Nanobody mutations at the surface of a hydrogenase maturation protease

The target is a hydrogenase maturation protease from the Terrabacteria group: MSQRRVLVIGVGNTLMRDEGVGPRIAEAIRNRFILPDDVEVIDAGTMGLGMLHLFRGVEYMLVVDAIDGTGYAPGTVVRISPEDFAPNQVLHSLHDIRLIDVLNAASLIGAQPKLTECVGVQILDIAPEEFHVGLTRHVEQAVPRAVAAALTLLEEQGIEAHEAAAEDDGFLGTVRTAREEMRARREQERLGDR

The starting binder is a nanobody (VHH): DVQLVESGGGLVQPGGSLRLSCAASGFISSIALMGWFRQAPGKEREFIGAINLEINRRFYAVSEWGRFTISRDNSKNTLYLQMNSLRPEDTAVYYCAALSRYNARQGGSYQYWGQGTLVTVSS

Numbering runs sequentially along each chain, without an antibody scheme. Every structure and binding outcome here comes from computation, not experiment.

The site includes a target loop, Asp68 to Tyr72, a strand, Thr76 to Ile80, and nearby helices. The binder meets the loop with Leu33, Phe37, Phe47 and Tyr110. Its Phe59 spans loop and strand, Tyr60 pairs with the strand's backbone, and Val62 and Trp65 reach the helices. Each mutation below is in the binder, and each mutant is built from and compared with the best design so far.

Ser109Gly removes a CDR3 side chain at a position that grazes target Gly71. Predicted binding is improved, and the mutation is carried forward. Glycine makes the same faint contact, so the contacts do not explain the gain; extra backbone freedom may let CDR3 settle.

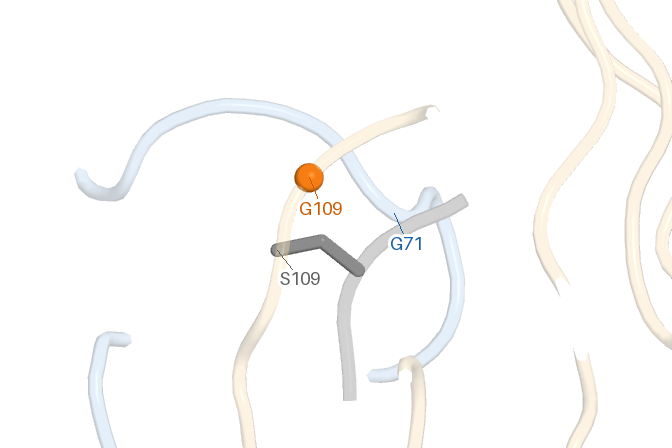
Ser109Gly beside target Gly71, with the old side chain in gray, the new residue in orange and the target in blue. The close-ups each come from a single predicted structure, whose polar contacts are dashed; the text goes by what most predictions agree on, which may be fewer bonds.

Tyr110Phe takes the hydroxyl off a CDR3 tyrosine that hydrogen-bonds to the backbone of target Thr70 and lies against Gly71. Predicted binding is greatly reduced, so tyrosine stays. Phenylalanine keeps the Gly71 contact but loses the bond, which suggests that ring packing alone is insufficient here.

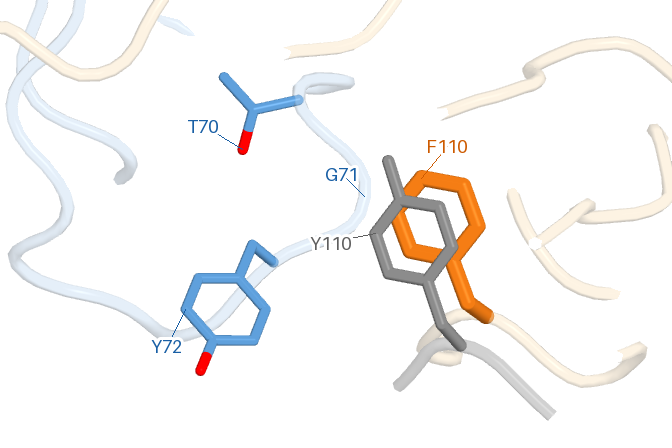
Tyr110Phe with target Thr70, Gly71 and Tyr72.

Ala50Tyr enlarges a CDR2 residue that only brushes target Thr70. The change is expected to hurt and is dropped. The tyrosine presses against Thr70, and binder Phe47 gains target Val78. However, binder Phe59 loses Thr70, and binder Glu64 loses its salt bridge to target Arg185. The added bulk probably unsettles neighboring contacts.

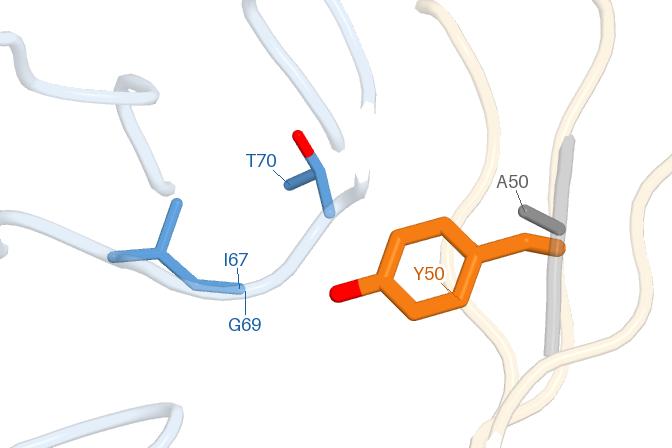
Ala50Tyr with target Ile67, Gly69 and Thr70.

Tyr110Lys puts a flexible, positive chain in place of the ring that meets target Thr70 and Gly71. Predicted binding falls sharply, and the mutant is discarded. No reliable bound arrangement emerges. Lysine can donate hydrogen bonds, but presumably lacks the flat, rigid shape that positions tyrosine's hydroxyl.

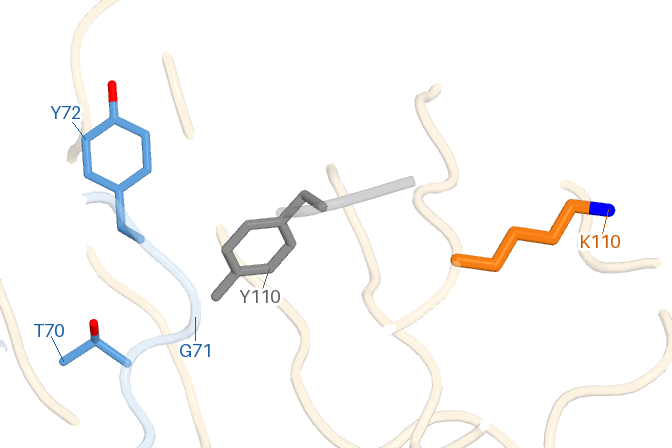
Tyr110Lys laid onto the earlier design's pose, with target Thr70, Gly71 and Tyr72.

Tyr110Trp offers a larger aromatic group to the same target pair, Thr70 and Gly71. This is expected to hurt badly and is not kept. The complex cannot be modelled with confidence. Tryptophan's donor sits elsewhere on a wider ring, so it may be unable to reproduce the backbone bond.

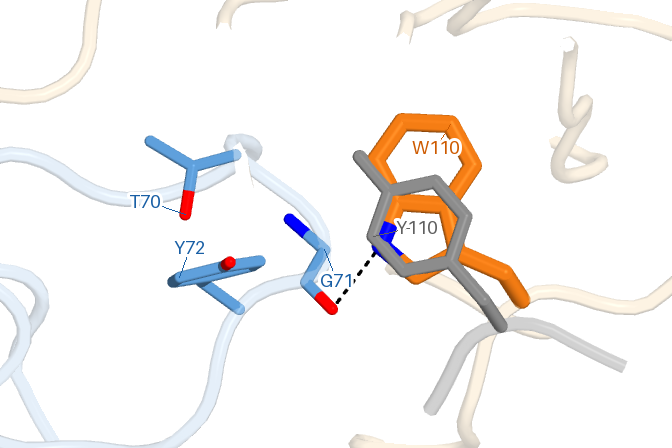
Tyr110Trp with target Thr70, Gly71 and Tyr72.

Tyr110Leu swaps the tyrosine bonded to target Thr70 for a branched hydrocarbon. Predicted binding is much reduced, and tyrosine remains. The binder's placement becomes uncertain, plausibly because leucine supplies neither a donor nor a flat face to lay over target Gly71.

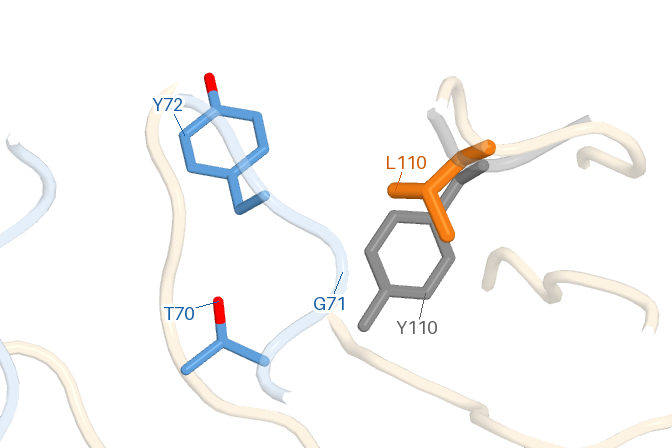
Tyr110Leu laid onto the earlier design's pose, with target Thr70, Gly71 and Tyr72.

Ala50Arg brings length and charge to the position where alanine lightly touches target Thr70. A large drop in predicted binding follows, and alanine is retained. There is no dependable pose to inspect, but together with Ala50Tyr the result suggests that space here is limited.

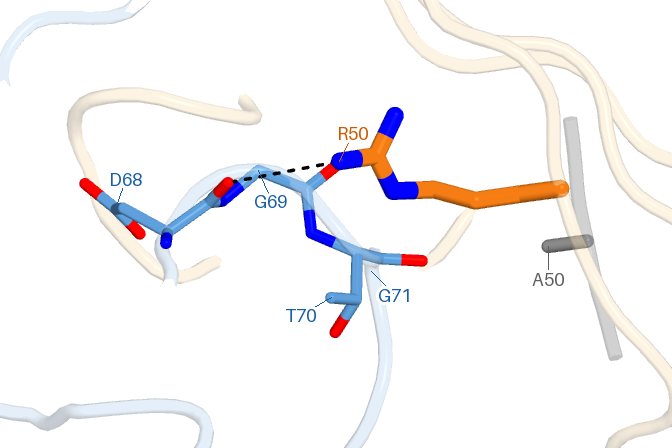
Ala50Arg beside target Asp68 to Gly71.

Asn56Phe replaces a polar CDR2 residue that skims target Asp84 and Gln89. Predicted binding is reduced, so the mutation is set aside. The ring keeps only a marginal contact with Asp84. It probably leaves hydrophobic surface in polar surroundings, with no packing in return.

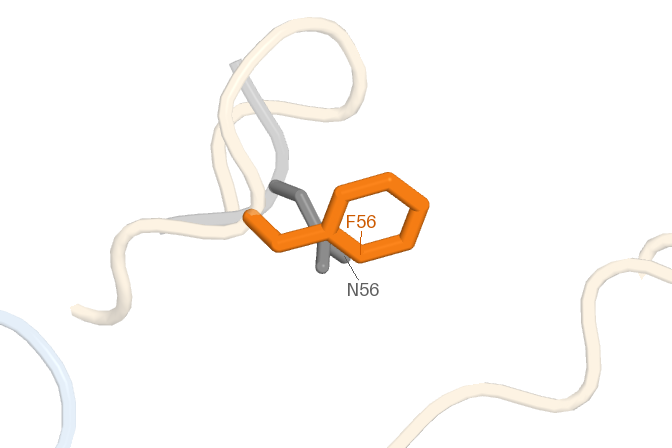
Asn56Phe, with no target residue near enough to be drawn.

Leu33His changes a CDR1 residue that rests against target Thr70. It is expected to hurt and is not adopted. Histidine contacts target Gly69 instead and hydrogen-bonds to its backbone. That bond may not repay the cost of fitting a bulky polar ring against the loop.

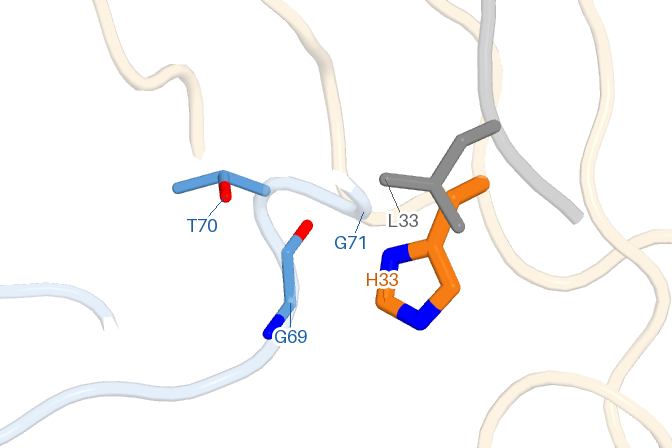
Leu33His with target Gly69, Thr70 and Gly71.

Asn52Leu exchanges a CDR2 amide, just within reach of target Gly69, for a hydrocarbon of similar size. Predicted binding is reduced, and asparagine stays. Leucine finds target Leu94, but a polar group likely suits the exposed loop backbone better.

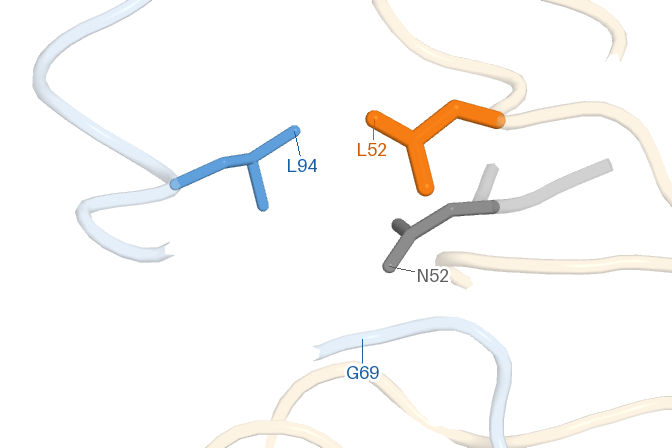
Asn52Leu with target Gly69 and Leu94.

Gln106Ser shortens a CDR3 residue that has no consistent partner on the target. The mutant has reduced predicted binding and is left behind. Serine hydrogen-bonds to the backbone of target Ile123, while the backbone bond between binder Val62 and target Val77 disappears. The new contact may come with a shift of the binder that costs more elsewhere.

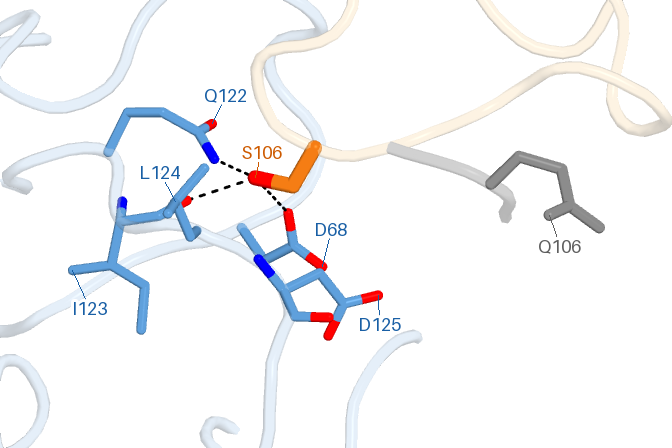
Gln106Ser, with the old binder laid onto the new pose, near target Asp68 and Gln122 to Asp125.

Leu33Val trims the side chain lying against target Thr70 while keeping it nonpolar. Predicted binding is improved, and the mutation joins Ser109Gly in the best design so far. Valine only grazes target Gly69 and Thr70, and binder Arg58 loses a backbone hydrogen bond to target Asp84. These contacts do not account for the gain, though a smaller residue may ease crowding at the loop.

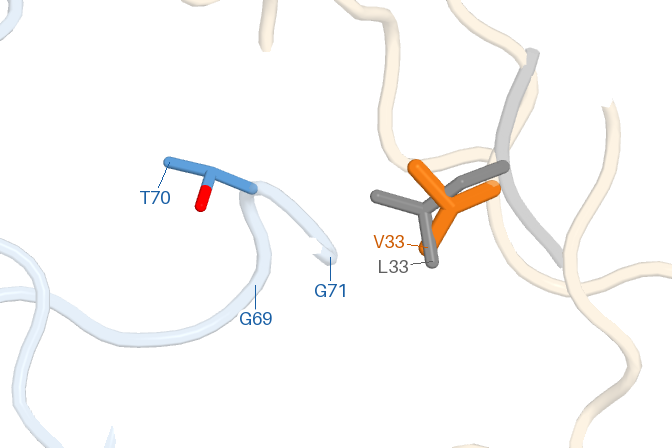
Leu33Val with target Gly69, Thr70 and Gly71.

Tyr110Leu now appears alongside Val33, again replacing the ring that engages target Thr70 and Gly71. It is expected to hurt severely and is rejected. As before, no trustworthy pose results, so the smaller residue at position 33 apparently does not relieve the need for tyrosine.

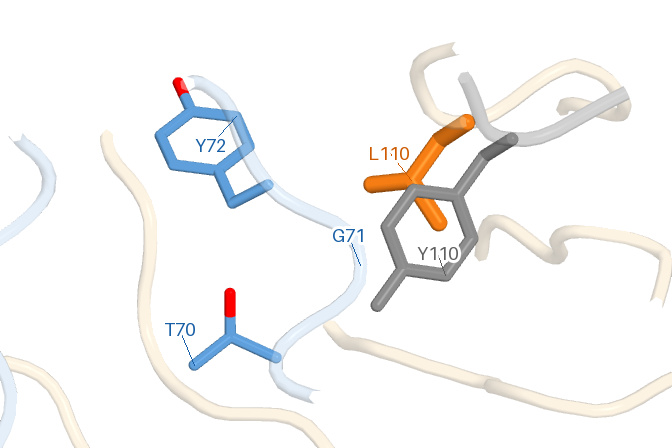
Tyr110Leu with target Thr70, Gly71 and Tyr72.

Asn56Gln lengthens by one carbon the amide that brushes target Asp84 and Gln89. Predicted binding is essentially unchanged, and asparagine is kept. Glutamine makes no lasting target contact, while binder Arg58 regains its backbone bond to target Asp84. This peripheral position seems to accept another amide more readily than a hydrophobic ring.

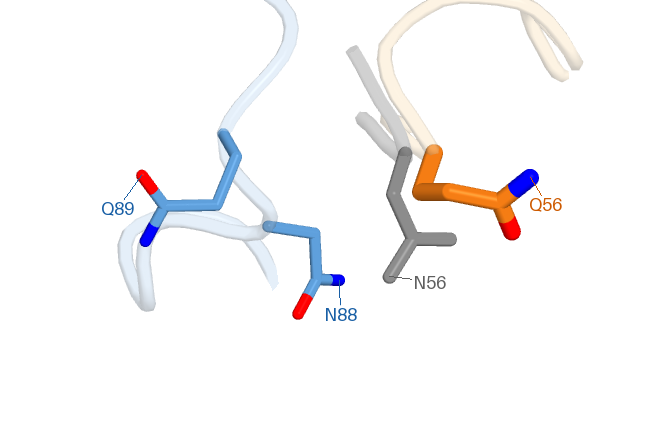
Asn56Gln with target Asn88 and Gln89.

Asn52Met removes an amide that, in the best design so far, hydrogen-bonds to the backbone of target Gly69. Predicted binding is strongly reduced, and the mutation is dropped. The binder cannot be placed reliably. Methionine, like leucine, cannot stand in for the amide as a donor, which is a likely cause.

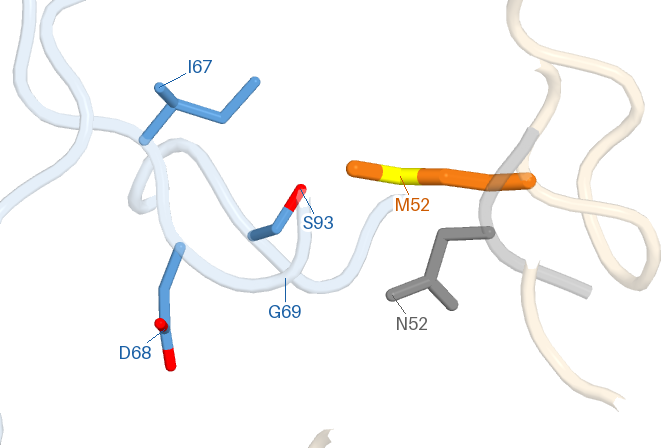
Asn52Met with target Ile67, Asp68, Gly69 and Ser93.

The best design overall is Leu33Val+Ser109Gly, with a confidently modelled interface and predicted binding greatly improved over the start: DVQLVESGGGLVQPGGSLRLSCAASGFISSIAVMGWFRQAPGKEREFIGAINLEINRRFYAVSEWGRFTISRDNSKNTLYLQMNSLRPEDTAVYYCAALSRYNARQGGGYQYWGQGTLVTVSS

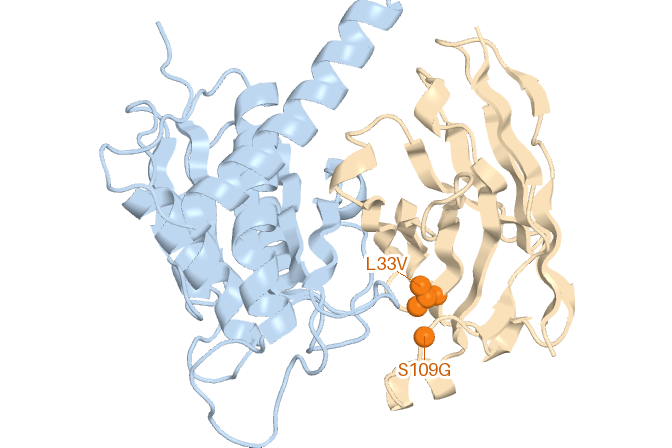
The final complex, with the target in pale blue, the binder in pale orange and the changed residues, Val33 and Gly109, as orange spheres.

Against this target, the predictions favor well-placed polar groups facing the loop backbone. Binder Tyr110 bonds to target Thr70 while covering Gly71, binder Asn52 bonds to target Gly69, and every replacement tried at either position is expected to hurt. Around them, small residues are favored: valine at 33, alanine at 50 and glycine at 109.

The rest of the modelled interface relies heavily on aromatic and nonpolar residues, although these were not varied. Binder Phe37 and Phe47 meet target Tyr72, binder Phe59 covers target Ile67, Val78 and Ile80, and binder Val62 and Trp65 lie against target Ala149 and Met182. Binder Tyr60 pairs its backbone with that of target Arg79, and binder Arg58 forms a salt bridge with target Asp84.

The predictions disfavor bulk at binder position 50, histidine at 33, serine at 106, and hydrophobic replacements for the amides at 52 and 56. Several of these add a contact yet reduce predicted binding, so a new contact has to be weighed against the fit of the whole interface.